A methionine, its oily side chain following three charged residues, stood out in a loop near the N-terminus of the target, a helix-turn-helix DNA binding domain protein from Caudoviricetes.

Target sequence: MPNDTVFDRDMNVVACKPSHEIERRLEAGRVPETWAYVLVGETKQVITVSEYANREKFAAVLKVVEEVLDRQTERPVKGQARRLYAQRMTKRIIDLI

Starting nanobody: EVQLVESGGGLVQAGGSLRLFCAASGFTFSFFGMAWLRQAPGKRREWVAYINNDGSTYYADSVRDRFTISRDNAKNTVSLQMNSLKPEDTAIYFCAALPGTSGYGIPDERYIPHWGQGTQVTVSS

Backbone model:
């Protein structure tokens, strides 16, 4: 599995590690102040350290939100509107817990 | 050294069109999402349009169907085509580089590390 790459706020590389090593440090609560963004090696997307730390929780909650929408919606709205609604709802749930 | 340079602003009549450009350098452009934000006199800066590194686009409701964001990863540029302009669109427009969305959908300007100087768009009635 590819490493994840950590950047500072000036977009310089400051670490390159397997995801479990980065996640372990984040869970321990001792995140260096220089860590700002993470390039996720599997997806090739850059996200914030905060978003990286919450990605498993976000994915789990989003799955539940999407299942509820699928059961409750007569005819689902497609595309950007549906995706953004589900993502916004998931973020609000995570911010409350 | 990260640099973002906006251009293409100007004065235009209501109902007209304008195309803004942003030239980026000093970072791996294709890894980052790109956004246009704007600030009208006396107002807070607001997001306008976002394009993810995978080409997915997102728009503020006020500009949906009138504005189109696009990017050229080969030239390190992002552009904003603005049609059917209204006096309410008058603002300084800023180009920004930000993390790609991880499924949160909406760019959070608190995490924008680098801003351009802005380009003025003025729409007369």
């Amino acid at each position: 599995m590819p490493n994840d790459t950590v950047f500072d706020r000036d977009m310089n590389v400051v670490a390159c590690k397997p995801s479990h090593e980065i996640e372990r440090r984040l869970e321990a609560g001792r995140v260096p102040e220089t860590w700002a963004y993470v390039l996720v090696g599997e997806t090739k997307q850059v996200i914030t350290v905060s978003e990286y730390a919450n990605r498993e929780k976000f994915a789990a909650v989003l799955k539940v939100v999407e299942e509820v929408l699928d059961r409750q919606t007569e005819r689902p709205v497609k595309g950007q509107a549906r995706r953004l609604y589900a993502q916004r709802m998931t973020k609000r749930i995570i911010d409350l817990i | 050294e990260v640099q973002l340079v906006e251009s293409g602003g100007g004065l235009v009549q209501a109902g007209g069109s304008l195309r803004l450009f942003c030239a980026a350098s000093g970072f791996t452009f294709s890894f980052f999402g790109m956004a246009w934000l704007r600030q009208a006199p006396g107002k807070r800066r607001e997001w306008v349009a976002y394009i993810n590194n995978d080409g997915s686009t997102y728009y503020a409701d006020s500009v949906r169907d009138r504005f189109t964001i696009s990017r050229d990863n080969a030239k390190n540029t992002v552009s904003l085509q603005m049609n059917s302009l209204k006096p309410e669109d008058t603002a300084i427009y800023f180009c920004a580089a930000l993390p790609g969305t991880s499924g949160y959908g909406i760019p959070d300007e608190r995490y924008i590390p680098h801003w351009g100087q802005g380009t003025q768009v003025t729409v007369s009635s």

Every structure and every shift in binding came from prediction, with nothing measured. Each mutant was built on the incumbent, the best design up to that point. Replaced residues belong to the binder and the partners they touch to the target. Numbering runs sequentially along each chain rather than by an antibody scheme.

The first mutant carried Y104H in CDR3. The starting design had no reliable pose, so Tyr104 had no assignable partners. The mutant scored about level with it and was not kept. His104 lay against target Phe58 and Gln87, contacts that brought no clear advantage.

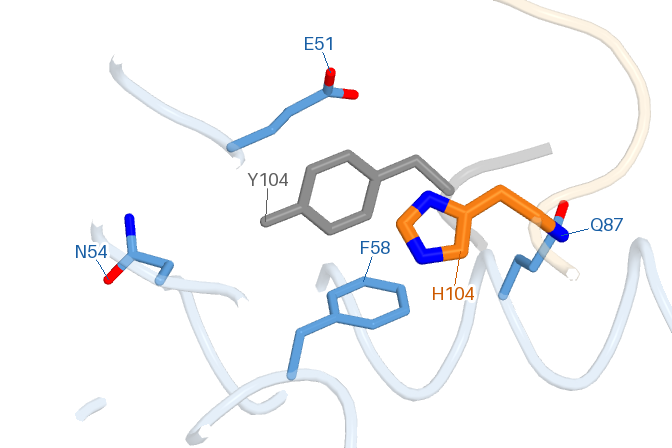
Y104H near target Glu51, Asn54, Phe58 and Gln87, with the old side chain gray, the new one orange and target residues blue. Dashes in these pictures mark polar contacts in a single prediction; the text follows the consensus of the predictions, so the two can differ.

F32V shortened a CDR1 aromatic whose partners were likewise unknown. It scored below the incumbent. No trustworthy pose emerged, leaving only the tentative inference that the ring was useful.

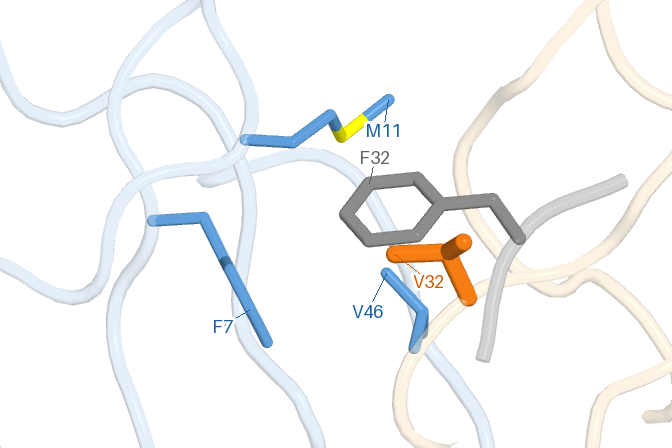
F32V beside target Phe7, Met11 and Val46.

P99R put a long cation in place of a CDR3 proline, also without defined contacts. The replacement was expected to hurt. The pose remained uncertain, though losing proline's backbone restraint may have loosened the loop.

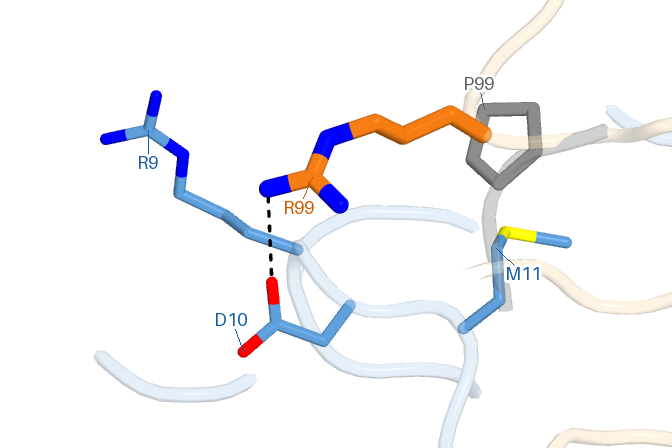
P99R near target Arg9, Asp10 and Met11, with the old binder laid onto the new pose.

F32Y added a hydroxyl to the still unplaced Phe32 ring. This mutant underperformed in silico. It gave no dependable pose, but suggested that an aromatic ring alone did not satisfy the position.

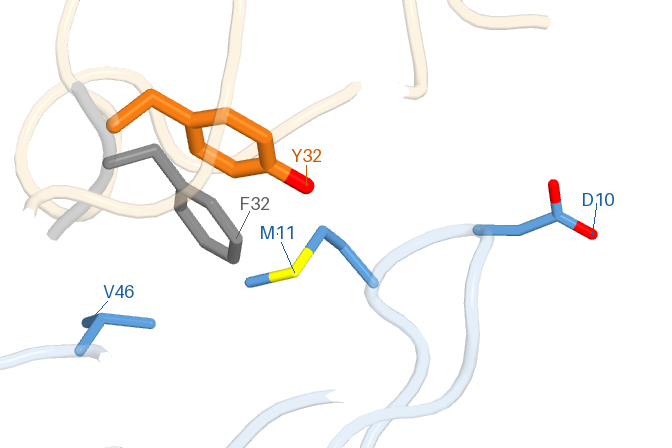
F32Y beside target Asp10, Met11 and Val46.

F27Y/F31V/Y58T altered two aromatics in CDR1 and one in CDR2, none with established partners. It scored far above the start and became the incumbent. Binder Tyr27 now rested on target Met11, Val31 on the strand residues Phe7, Leu39 and Val46, and Thr58 on the helical Gln80 and Leu84. Smaller, branched side chains may have let both loops settle against the target, but no replacement could be credited individually.

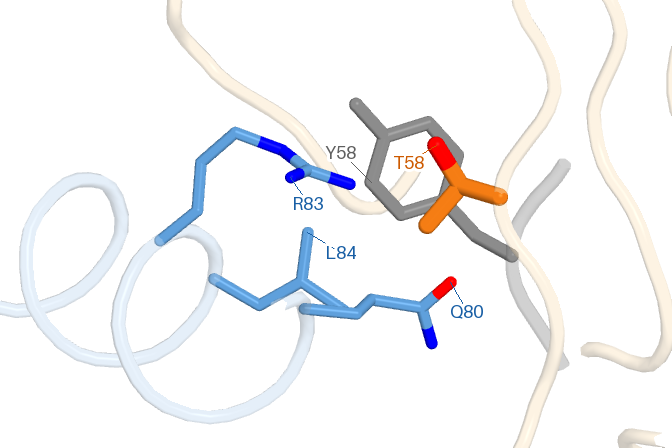
Y58T with target Gln80, Arg83 and Leu84.

In D54E/Y59R/G103Q, the outgoing Asp54 had grazed target Gln45, while the backbones of Tyr59 and Gly103 had hydrogen-bonded to Gln80 and Gln87, respectively. The mutant scored far below the incumbent. Gln103 kept its backbone bond, but Glu54 and Arg59 found no lasting partners, and binder Asn52 lost its bond to Gln45. Disruption of CDR2 probably outweighed a new contact between binder Pro113 and target Tyr37.

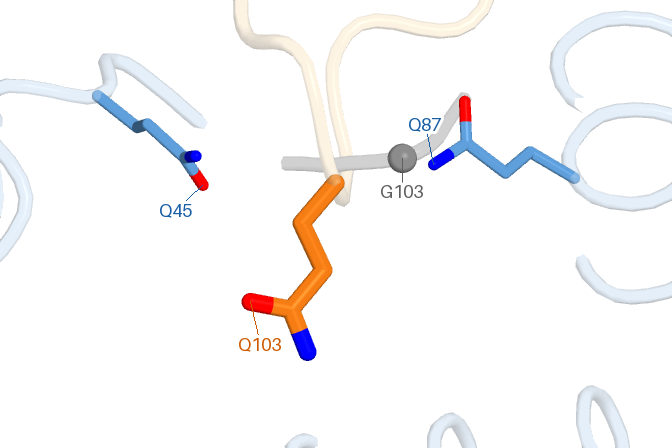
G103Q with target Gln45 and Gln87.

Y27G/N53Y/Y104F involved all three loops. Tyr27 had covered target Met11, Asn53 had hydrogen-bonded to Gln45 and the Lys44 backbone, and Tyr104 had leaned on Phe58. The combination was expected to hurt badly. No credible pose survived, perhaps because glycine removed the packing on Met11 while tyrosine could not reproduce asparagine's short polar links.

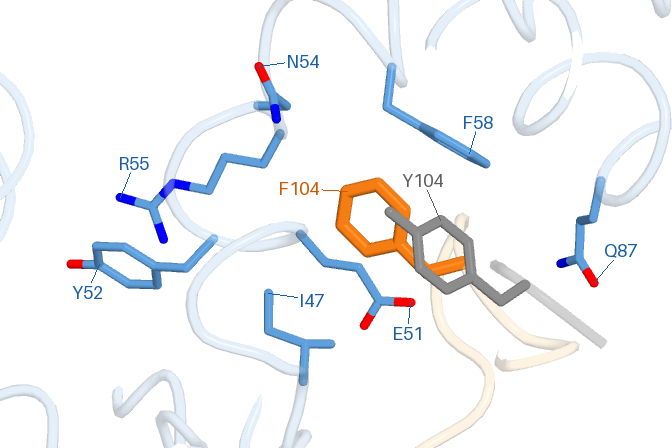
Y104F among target residues including Ile47, Glu51, Phe58 and Gln87.

S102I enlarged a CDR3 serine that had only brushed target Ile47 and Phe58. It outperformed the incumbent in silico and was carried forward. Ile102 nestled against Glu51, Arg55 and Phe58, while binder Val2 reached Met11 and binder Thr101 bonded to Glu51. The ring of Phe58 and the aliphatic stems of its charged neighbours likely offered a nonpolar surface that serine was too small and polar to use.

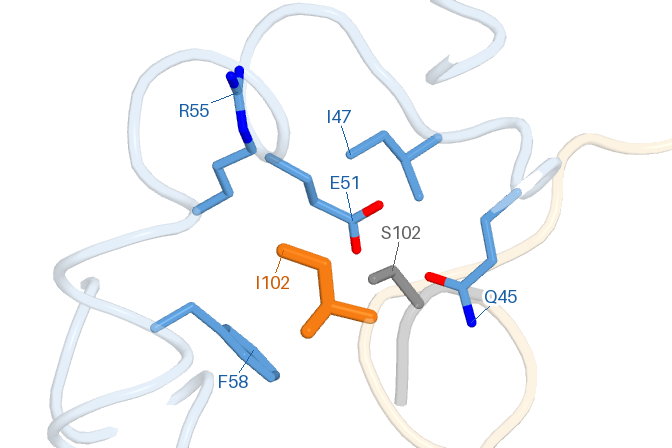
S102I with target Gln45, Ile47, Glu51, Arg55 and Phe58.

G103F installed a ring where glycine had lightly touched target Phe58. Predicted binding was essentially unchanged, and the incumbent stayed. Phe103 packed against Glu51 and Phe58, but binder Thr101 lost its hydrogen bond to Gln87, so gain and loss may have cancelled.

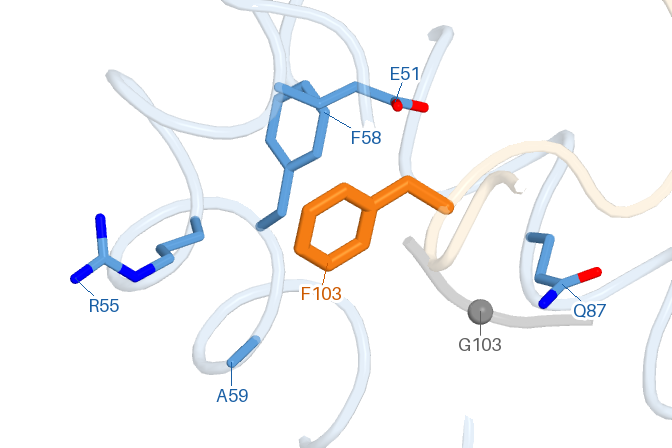
G103F near target Glu51, Arg55, Phe58 and Gln87, with the old binder superimposed on the new pose.

F32M exchanged the CDR1 ring that by now bridged target Phe7, Met11, Tyr37 and Val46. The mutant underperformed heavily in silico. Met32 retained only Met11, binder Val2 and Ala97 came off that methionine, and binder Val31 left Phe7. New CDR3 contacts with target Thr48, Glu66 and Gln87 did not compensate. Taken with the valine and tyrosine results, this implied a site suited to a broad, flat side chain without a polar tip.

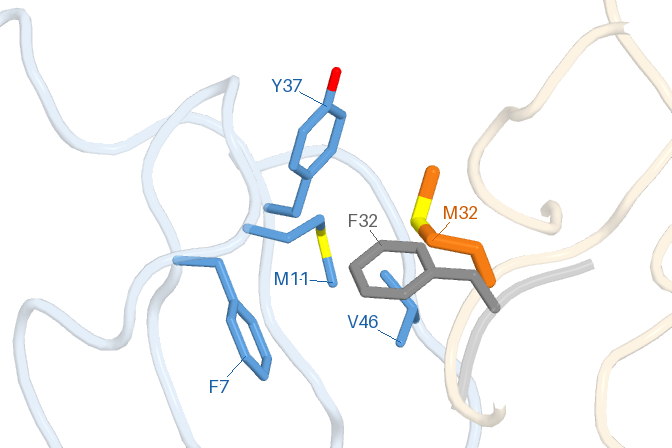
F32M with target Phe7, Met11, Tyr37 and Val46.

Y27F/P99V/I102S changed three packing residues: Tyr27 on target Met11, Pro99 on Tyr37, Val46 and Ile47, and Ile102 on Glu51, Arg55 and Phe58. It fell far below the incumbent. Phe27 still met Met11, but Val99 held only Tyr37, and Ser102 merely skimmed Glu51 and Gln87. Binder Phe32 also lost Tyr37, and binder Thr101 its bond to Gln87. Undoing the isoleucine probably explained part of the drop, and thinner packing at position 99 may have added to it.

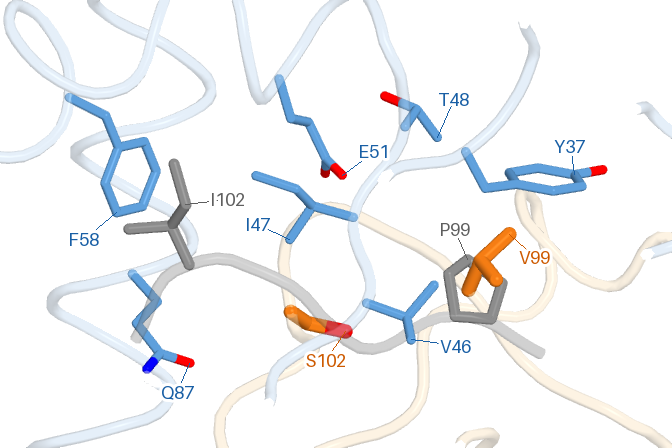
P99V/I102S among target residues including Tyr37, Val46, Ile47, Glu51 and Phe58.

P99M changed only the proline seated on target Tyr37, Val46 and Ile47. This replacement was expected to hurt severely. The binder could no longer be placed with confidence. Since arginine and the valine-containing mutant had also fared poorly, proline's compact ring seemed to supply both fit and loop shape.

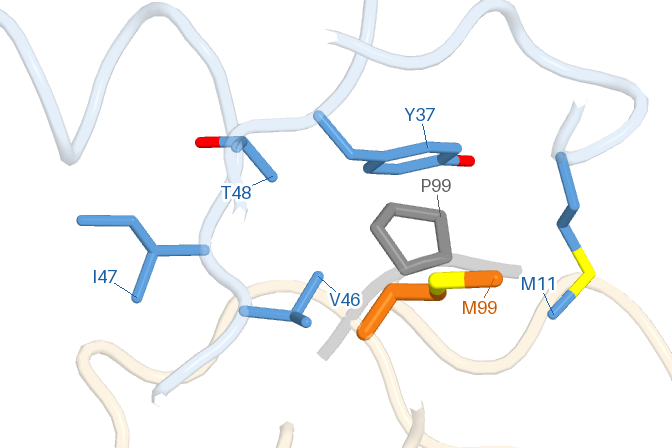
P99M with target Met11, Tyr37, Val46, Ile47 and Thr48.

Y104H came up again, now with Tyr104 lying against target Arg83. The mutant scored above the incumbent and succeeded it. His104 kept that packing and added a hydrogen bond from its own backbone to Arg83. The backbone of binder Ile102 gained a bond to Glu51, while binder Thr101 gave up those to Glu51 and Gln87. The smaller ring may have let CDR3 resettle, a benefit that apparently depended on the intervening replacements, as the same change had been neutral at the start.

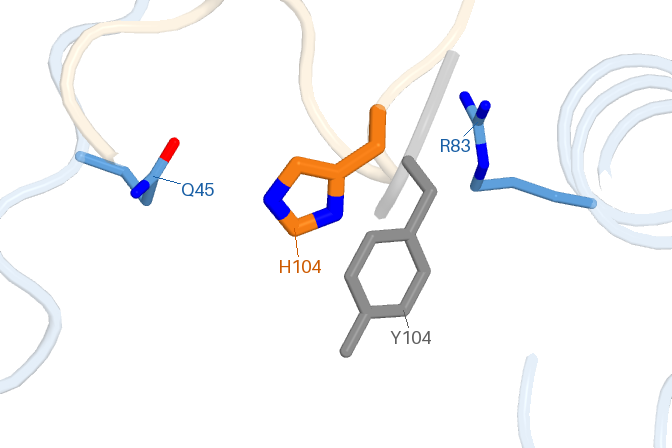
Y104H with target Gln45 and Arg83.

I106L moved the branch point of a CDR3 side chain resting on target Leu84. The result was a near tie, and isoleucine was retained. Leu106 still touched Leu84 and bonded through its backbone to Gln87. Binder Thr101 gained bonds to Glu51, Gln87 and Lys91 as binder Ile102 lost its backbone bonds to the first two, suggesting an exchange between comparable polar networks.

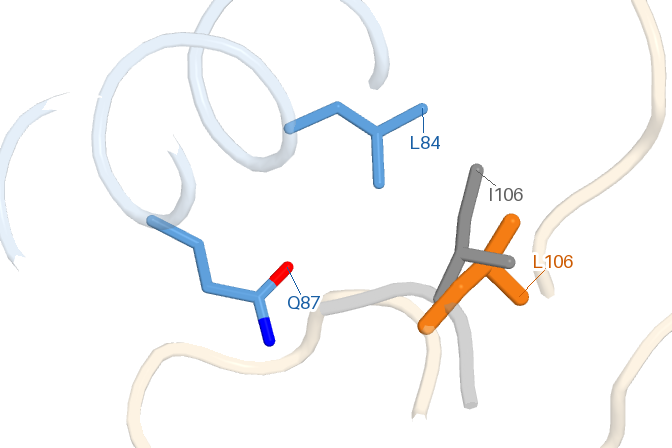
I106L with target Leu84 and Gln87.

G105Y added bulk at a CDR3 glycine in glancing contact with target Leu84 and Gln87. In silico, it underperformed. Tyr105 lay on Gln87, and binder Trp47 and Ile106 gained packing around Gln80. However, binder Thr58 lost its hold on Arg83 and Leu84, and binder Ile102 its backbone bond to Glu51. Making room for the ring likely displaced more useful interactions.

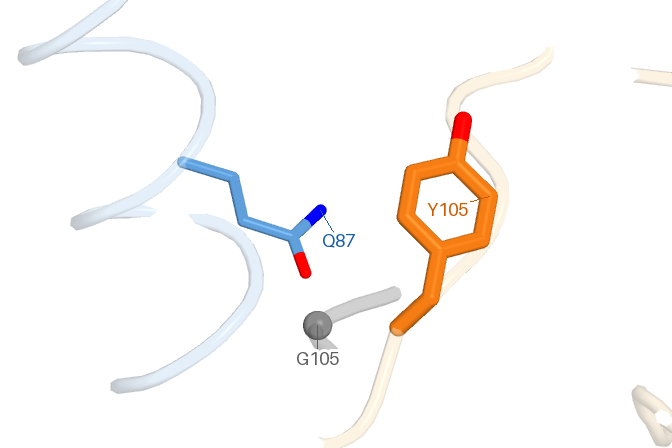
G105Y beside target Gln87, with the old binder overlaid on the new pose.

T57E introduced an acid in CDR2, where the Thr57 backbone had hydrogen-bonded to target Arg83. It scored on a par with the incumbent and was not adopted. Glu57 made only marginal contact with Gln80 and Arg83, forming no salt bridge. The contacts did not explain why losing the backbone bond cost so little.

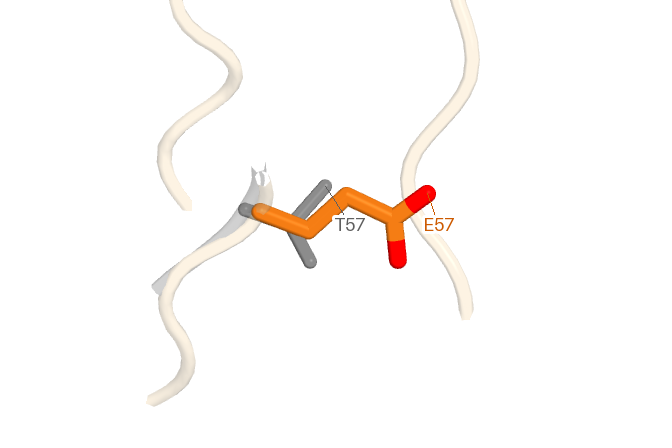
T57E, with no target residue close enough to be drawn.

Y27K/V31D/I106L replaced Tyr27 on target Met11, Val31 on Phe7 and Leu39, and Ile106 on Leu84. The mutant scored far below the incumbent and had no reliable pose. Because I106L alone had been neutral, suspicion fell on the two CDR1 charges, which would be costly to strip of water against nonpolar partners.

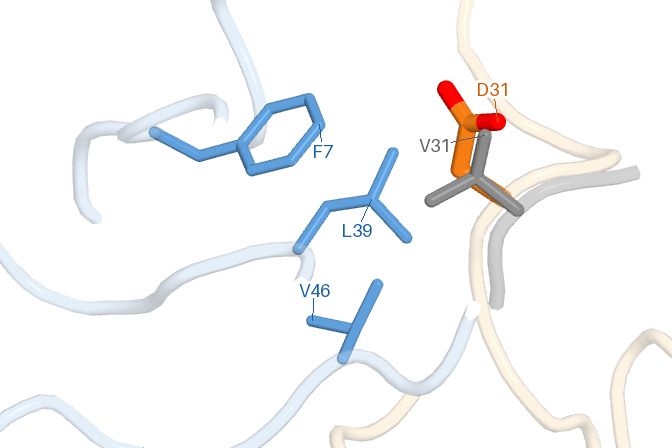
V31D with target Phe7, Leu39 and Val46.

The best design overall was therefore F27Y/F31V/Y58T/S102I/Y104H. It scored far above the start, with moderate confidence in its predicted interface.

Final sequence: EVQLVESGGGLVQAGGSLRLFCAASGYTFSVFGMAWLRQAPGKRREWVAYINNDGSTTYADSVRDRFTISRDNAKNTVSLQMNSLKPEDTAIYFCAALPGTIGHGIPDERYIPHWGQGTQVTVSS

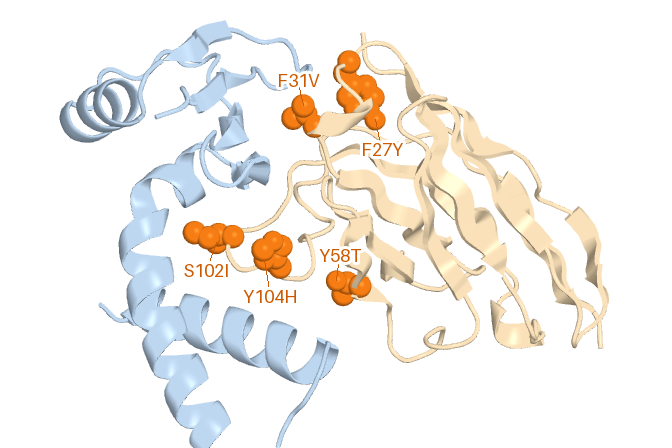
The final complex, with the target pale blue, the binder pale orange and side chains that differ from the start as orange spheres.

The predictions favored a binder that covered target Met11 and the nearby nonpolar strand surface with uncharged side chains: tyrosine at 27, a small hydrophobe at 31, and above all phenylalanine at 32 and proline at 99. The evidence for Tyr27, Val31 and Thr58 applied to them only as a group. In CDR2, the favored arrangement was short and polar, with binder Asn52 and Asn53 bonding to target Gln45 and binder Thr58 to Arg83. Against the target's helices, the models preferred isoleucine at binder position 102, histidine at 104 and glycine at 105, with either isoleucine or leucine at 106. They argued against replacing Phe32 or Pro99 or adding bulk at 105 and, less directly, against placing charges on the nonpolar patch or disturbing the CDR2 hydrogen bonds.